The starting design is a nanobody that sits with all three CDRs against a type II toxin-antitoxin system HicB family antitoxin from a Dehalococcoidia bacterium. All structures and binding effects here come from computation, and none has been measured.

Target: MSEAIEAVVHFKVTVRSVEHEGYWTTKALETGIVTAGPTRDEAEARNGEAHILLVRRVKRLGLVALAEFMDAHRIDYEIGDPALANRSAEQLPLAA

Starting nanobody: QVQLQESGGGLVQPGGSLRLSCAASGFAFSLLPLRWYRQAPGEEREFVAFINARGDRTNYADSVKGRFTISRDNGKNTLYLQMNSLKPEDTAVYFCVAPNDSFRLSWGQGTQVTVSS

This is the structural model for those sequences.
């Protein structure tokens, strides 16, 4: 049997971005994680990165831990194929 | 650790229906996304249908949209595939698929579906 490749976790978070004087904040509805940046794109990119790192940490704890985390935060997800490619502009599709 | 057992396959005429079941054990079934795949003789395995953990989002291969319905009963740890309006090109071994503790996909042994007049 060839060495099996670990399956990628595909998920989406729902974000709201708000302009302030001189910067933007982005908040993910499912986790409450807030990030900031000088532009909307940067605040949202940092929000995605924060979630990728968080999910990778949970993934290292095992499948059950990941599944419980996703259920508790009501995060929809897939493991392996297919990808979650076809959602609205208010969602950040992420892969960990 | 993950154990998957398909059933419900058989011989059916074109236009007929079958319901496949996949009994699952050894993991947190209700929290995991699940899939059906199929493999016809001499072909690669082909995605058929996806259902998320909650059961409220599904995706289908274009070749089966409107004819097949994936569903789950988390109380019975069972995944289903309702296949209607069957065509000869649906002839294949059908597999249920779940992620396992190593973050790899585990496959059942499969159940044969043959659509022939």
């Amino acid at each position: 049997m060839s060495e099996a490749i670990e399956a990628v976790v595909h998920f989406k978070v729902t974000v709201r971005s708000v302009e302030h004087e001189g910067y933007w904040t982005t908040k993910a509805l499912e986790t409450g994680i807030v990030t900031a940046g000088p532009t909307r794109d940067e605040a949202e990119a940092r929000n995605g990165e924060a979630h990728i790192l968080l999910v990778r940490r949970v993934k290292r704890l095992g499948l059950v831990a990941l599944a419980e985390f996703m259920d508790a935060h009501r995060i929809d997800y897939e493991i392996g194929d297919p990808a979650l490619a076809n959602r609205s502009a208010e969602q950040l599709p992420l892969a960990a | 650790q993950v154990q998957l057992q398909e059933s419900g396959g058989g011989l059916v005429q074109p236009g007929g229906s079958l319901r496949l079941s996949c009994a699952a054990s050894g993991f947190a079934f209700s929290l995991l996304p699940l899939r059906w795949y199929r493999q016809a003789p001499g072909e690669e395995r082909e995605f058929v249908a996806f259902i998320n953990a909650r059961g409220d989002r599904t995706n289908y291969a274009d070749s089966v949209k409107g004819r097949f319905t994936i569903s789950r009963d988390n109380g019975k740890n069972t995944l289903y595939l309702q296949m209607n309006s069957l065509k000869p090109e649906d002839t294949a071994v059908y597999f249920c698929v779940a992620p396992n503790d190593s973050f790899r996909l585990s496959w059942g042994q499969g159940t044969q579906v043959t659509v022939s007049s």

Numbering runs sequentially along each chain, without an antibody scheme. CDR1 and CDR3 meet the target's helical surface around L63, while CDR1 and CDR2 follow its loop from D76 to D81. Each variant is compared with the parent sequence, meaning the best design so far. Swaps are always in the binder.

The first variant combines L31G and F103G. L31 rests on target A67, E68 and D71, with a backbone hydrogen bond to Y77. F103 lies among target E6, V9, K59, G62, L63 and L66, with a backbone hydrogen bond to A7. The predicted effect on binding is severely detrimental. No reliable placement emerges, probably because two hydrophobic anchors disappear at once.

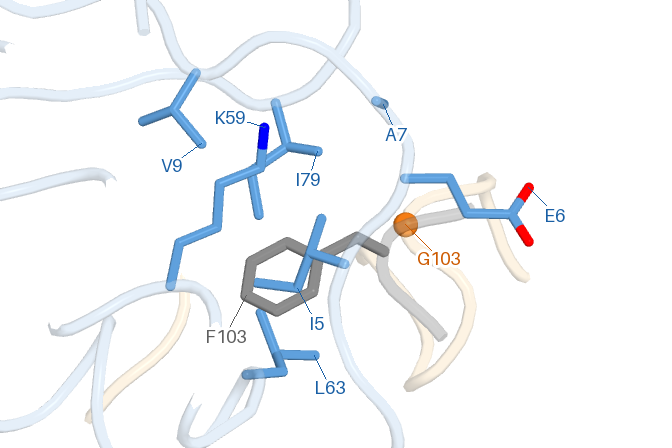
F103G near target V9, K59 and L63, with the old side chain gray, the new one orange and target residues blue, as in all close-ups. Dashes in these pictures mark polar contacts in a single prediction; the text goes by what most predictions agree on, which may be fewer bonds.

R35Q and F50L change an arginine that hydrogen-bonds to the backbone of target I79 and D81, and a ring lying against E78. Carrying both, the binder is expected to attach less firmly. Q35 only grazes E78, L50 only grazes Y77, and binder L31 loses its packing. Glutamine may be too short to replace arginine's backbone bonds, though either swap could be responsible.

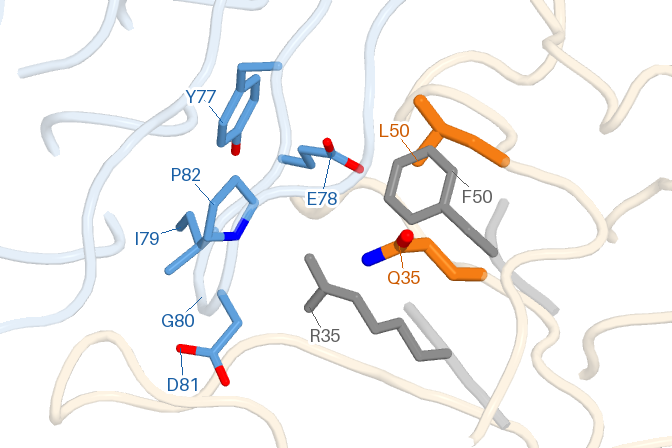
R35Q and F50L beside the target stretch from Y77 to P82.

P33A shrinks a CDR1 residue resting on target Y77, and F103G again removes the ring beside L63 and L66. In this variant the modelled association is far weaker than in the parent sequence, and its geometry is uncertain. F103G is the shared suspect so far, but has not been tested alone.

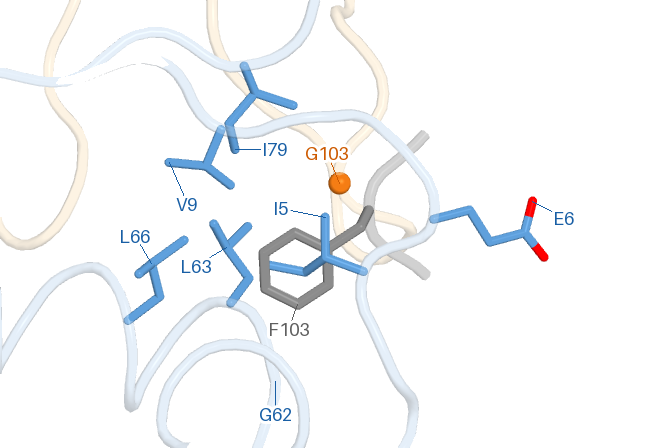
F103G with target V9, G62, L63 and L66.

R57L removes salt bridges to target D76 and E78, while F103L changes the same CDR3 ring to an aliphatic side chain. Predicted binding remains comparable. L57 touches D76, L103 keeps only K59 and L63, and binder R54 gains a salt bridge to D76. Leucine may preserve enough hydrophobic contact at 103, or the swaps may offset each other.

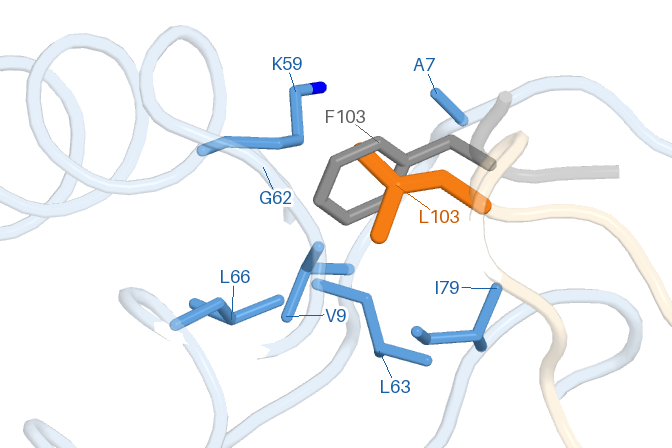
F103L with target V9, K59, L63 and L66.

F103H and R104F alter that ring and its neighbor, which touches target A4 and hydrogen-bonds to its backbone. As a result, much of the predicted affinity is lost, and the binder finds no dependable position. Polar histidine may suit the largely hydrophobic pocket poorly, but R104F could also contribute. The starting design remains the parent sequence.

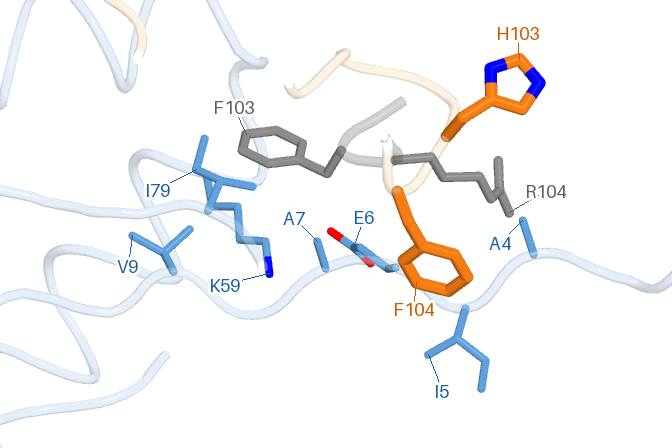
F103H and R104F, laid onto the parent sequence's pose, near target A4, A7, V9 and K59.

F50I replaces the ring against target E78, and R104G removes the side chain at A4. The computed effect on binding is favorable, and both swaps carry forward. I50 touches E78, A83 and L84, while G104 only brushes I79. Binder F47 now reaches A83 and L105 reaches I79, although the R57–E78 salt bridge and the F103–A7 backbone bond go. Broader hydrophobic contact plausibly outweighs these losses.

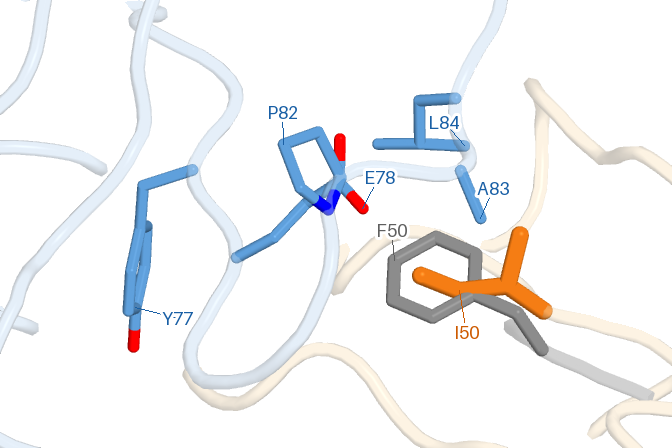
F50I with target E78, A83 and L84.

I50L and G104L revisit both sites, where isoleucine meets target E78, A83 and L84 and glycine skims I79. With both leucines, the binder is predicted to attach far less firmly. L50 retains only L84, L104 hardly reaches A7, and binder L31 and N52 lose some packing. Leucine's different branching may fit position 50 poorly, though the pairing leaves this open.

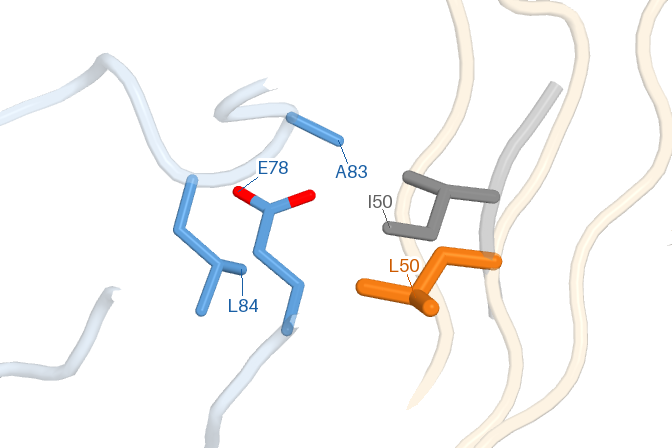
I50L with target E78, A83 and L84.

I50F alone restores the original ring at the site facing target E78, A83 and L84. The modelled association is weaker than in the parent sequence. F50 touches the same residues, but binder L105 loses I79 as other contacts shift. This comparison favors isoleucine itself, perhaps for its compact shape.

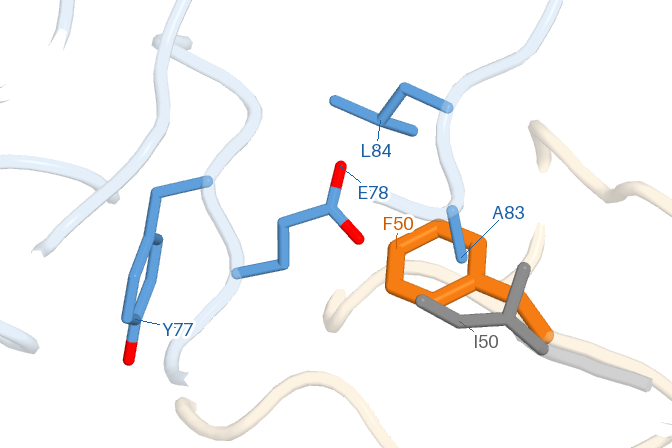
I50F with target Y77, E78, A83 and L84.

I50T puts a smaller, polar side chain at that same site. Predicted binding deteriorates. T50 hydrogen-bonds to target E78 but gives up A83 and L84, suggesting that the new bond cannot repay the lost hydrophobic contact. I50 stays.

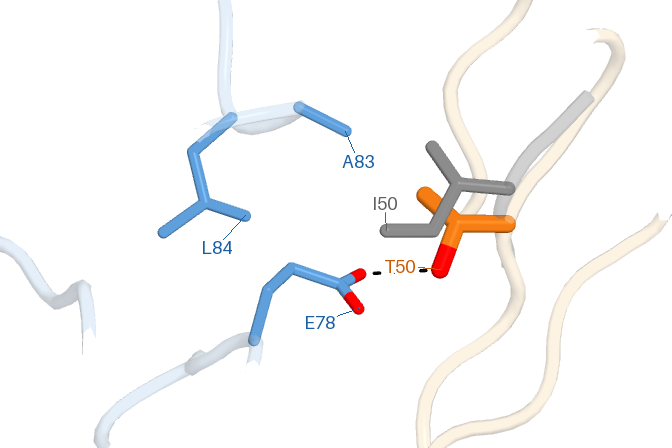
I50T with target E78, A83 and L84.

A28P changes a CDR1 residue with no steady target contact, and T58Y a CDR2 residue that grazes target L84. Together they bring a gain in predicted affinity, and both enter the parent sequence. P28 rests on V64, Y58 still only grazes L84, and binder F103 gains I79. Proline may also stiffen CDR1, but neither swap can be credited separately.

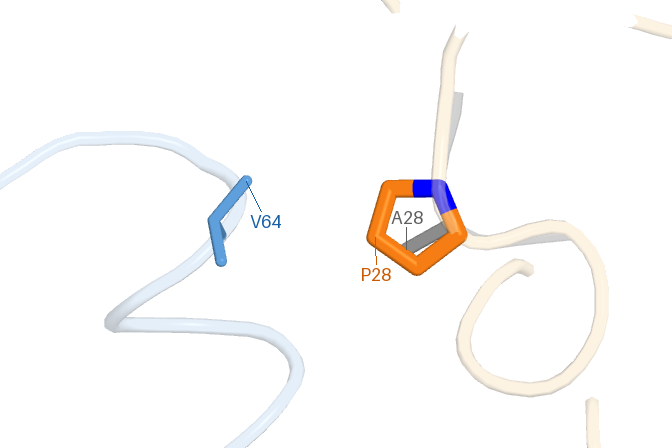
A28P beside target V64.

L31M changes the leucine lying on target A67, E68 and D71. The predicted effect is detrimental. Methionine keeps those partners and the backbone bond to Y77, so the contacts do not explain the decline. Its greater flexibility is one possible cost.

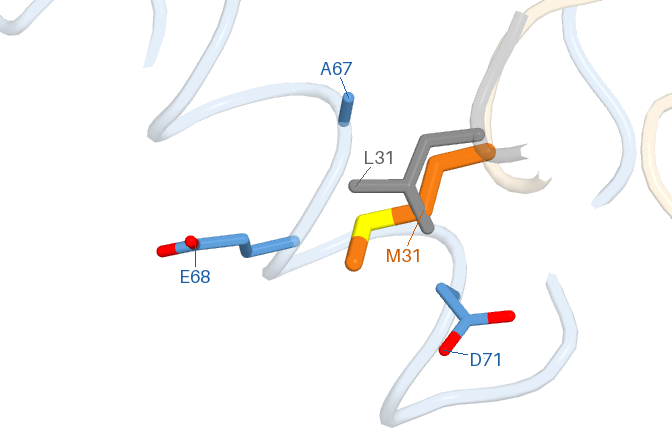
L31M with target A67, E68 and D71.

F27H and P28S replace CDR1 residues touching target L63 and V64, respectively. Carrying these swaps, the binder is expected to attach about as firmly. H27 has no steady partner and S28 only brushes V64, so these contacts appear dispensable. The parent sequence is unchanged.

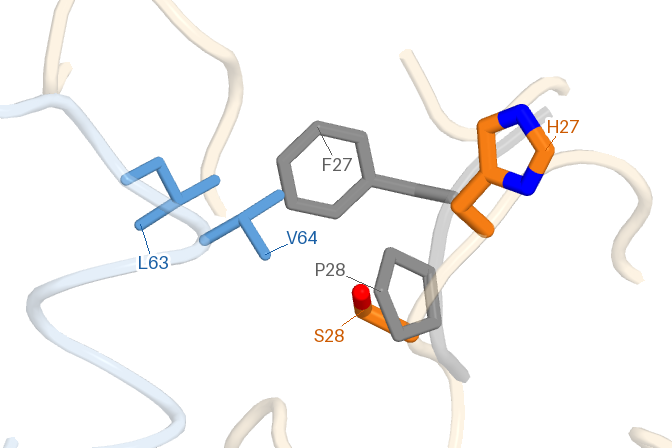
F27H and P28S beside target L63 and V64.

R57Y changes an arginine that by now lies against target R87, positive charge beside positive charge. In this variant the modelled association is stronger than in the parent sequence, and the swap is kept. Y57 lies against L84, A85 and R87 and hydrogen-bonds to the backbone of A85 and N86, while binder D56 gains a salt bridge to R87. Tyrosine likely relieves repulsion while offering both a broad ring and a hydrogen-bonding group.

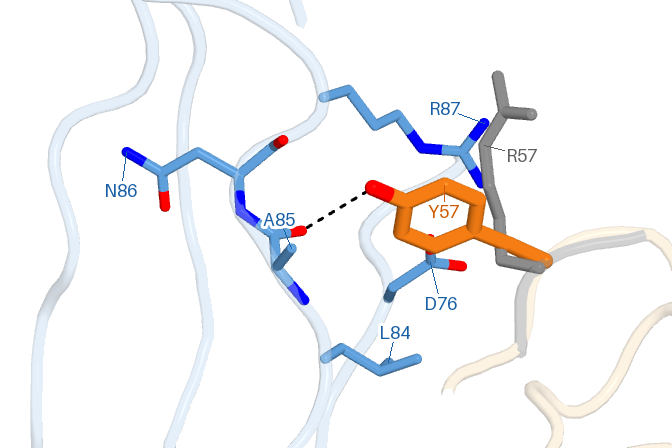
R57Y with target L84, A85, N86 and R87.

S102N and L105I alter CDR3 residues that graze target A7 and rest on I79, respectively. Predicted binding deteriorates sharply. N102 still only grazes A7, I105 touches I5 as well as I79, and binder R35 loses its packing against G80. These small contact changes do not account for so large a drop.

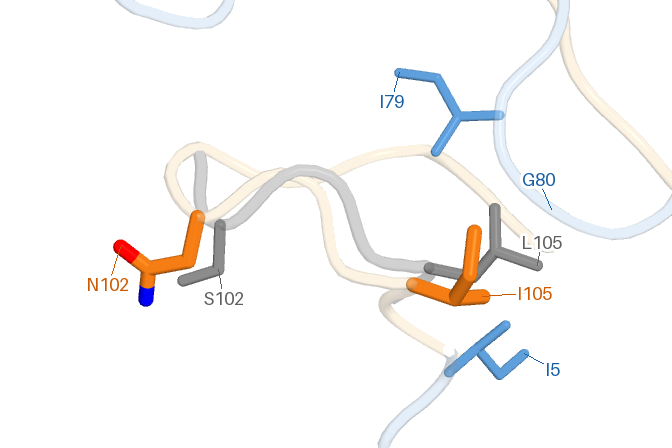
S102N and L105I near target I5, I79 and G80.

F27N and L105D put polar side chains in place of those touching target L63 and I79. Predicted affinity falls steeply, and no trustworthy arrangement is found. Since position 27 tolerated histidine in an earlier pair, a charge beside hydrophobic I79 is the likelier cause, though it is not isolated.

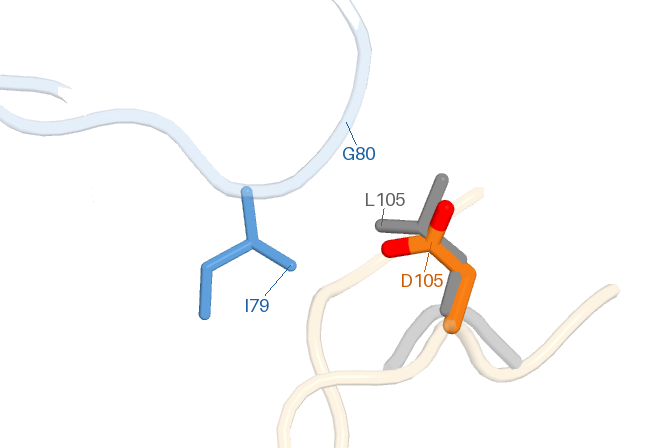
L105D, laid onto the parent sequence's pose, beside target I79 and G80.

N52S shortens a CDR2 side chain that touches and hydrogen-bonds to target D76. The computed effect on binding is unfavorable. Serine scarcely reaches D76, and binder D56 now sits near that like charge. Asparagine's extra length seems necessary for the bond.

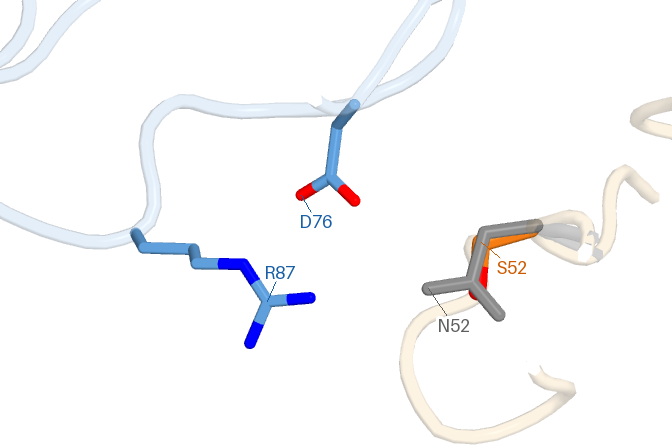
N52S with target D76 and R87.

G104L, this time alone, adds a side chain where glycine skims target I79. The binder is predicted to attach with about equal firmness, and glycine stays. L104 gains A7, but binder F103 loses it, and F27 and N52 also lose packing. This tolerance points toward I50L as the problem in the earlier pair, although the parent sequence has since changed.

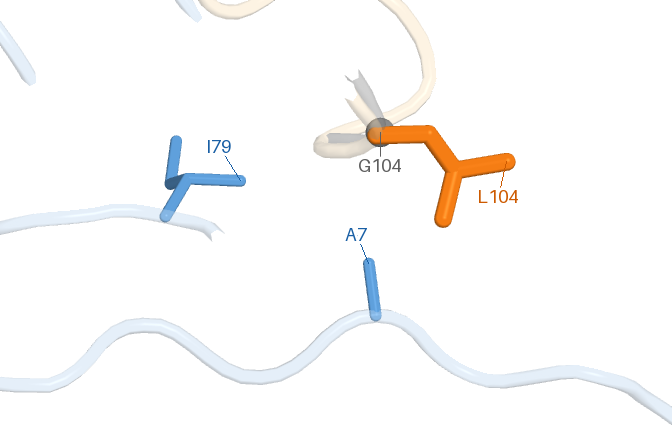
G104L with target A7 and I79.

N100P changes a CDR3 residue that only brushes target L63. The modelled association is far weaker than in the parent sequence, with no credible placement. So slight a contact hardly explains this. A second proline directly after binder P99 may distort the loop that presents F103.

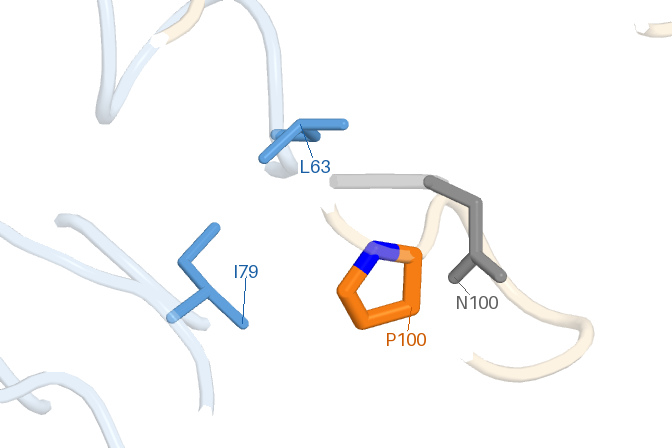
N100P near target L63 and I79.

The best design overall is the R57Y variant, which also carries A28P, F50I, T58Y and R104G. It is predicted to bind far better than the starting design, and its interface is modelled with confidence.

Final nanobody: QVQLQESGGGLVQPGGSLRLSCAASGFPFSLLPLRWYRQAPGEEREFVAIINARGDYYNYADSVKGRFTISRDNGKNTLYLQMNSLKPEDTAVYFCVAPNDSFGLSWGQGTQVTVSS

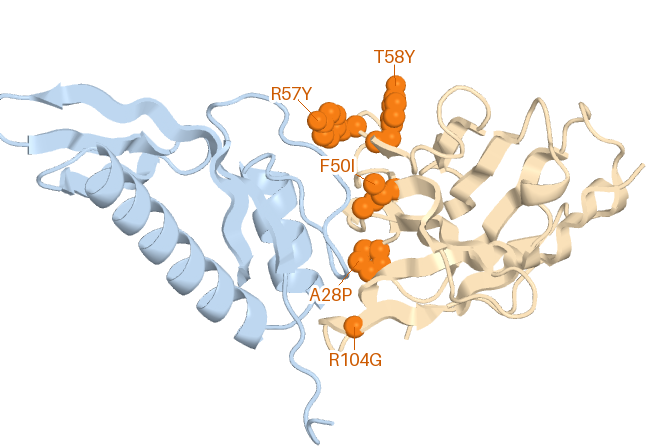
The final complex, with the target pale blue, the binder pale orange and side chains that differ from the start as orange spheres.

The predictions favor hydrophobic anchors against the target's helical surface: leucine at binder position 31 for A67 and D71, and a large nonpolar side chain at 103, with phenylalanine spanning V9, K59, L63 and L66. Binder P99 and L105 cover target I79, and P33 rests on Y77. Along the target's long loop, they favor arginine at 35 for E78 and the nearby backbone, isoleucine at 50 for A83 and L84, asparagine at 52 for D76, and tyrosine at 57 for L84 through R87, supported by binder D56.

Positions 27, 28 and 104 look more forgiving. The predictions argue against proline at 100, methionine at 31, serine at 52, a positive charge at 57 facing target R87, and leucine, phenylalanine or threonine in place of I50. On the less certain evidence of paired swaps, they also discourage glycine or histidine at 103, aspartate at 105, and the combination of S102N with L105I.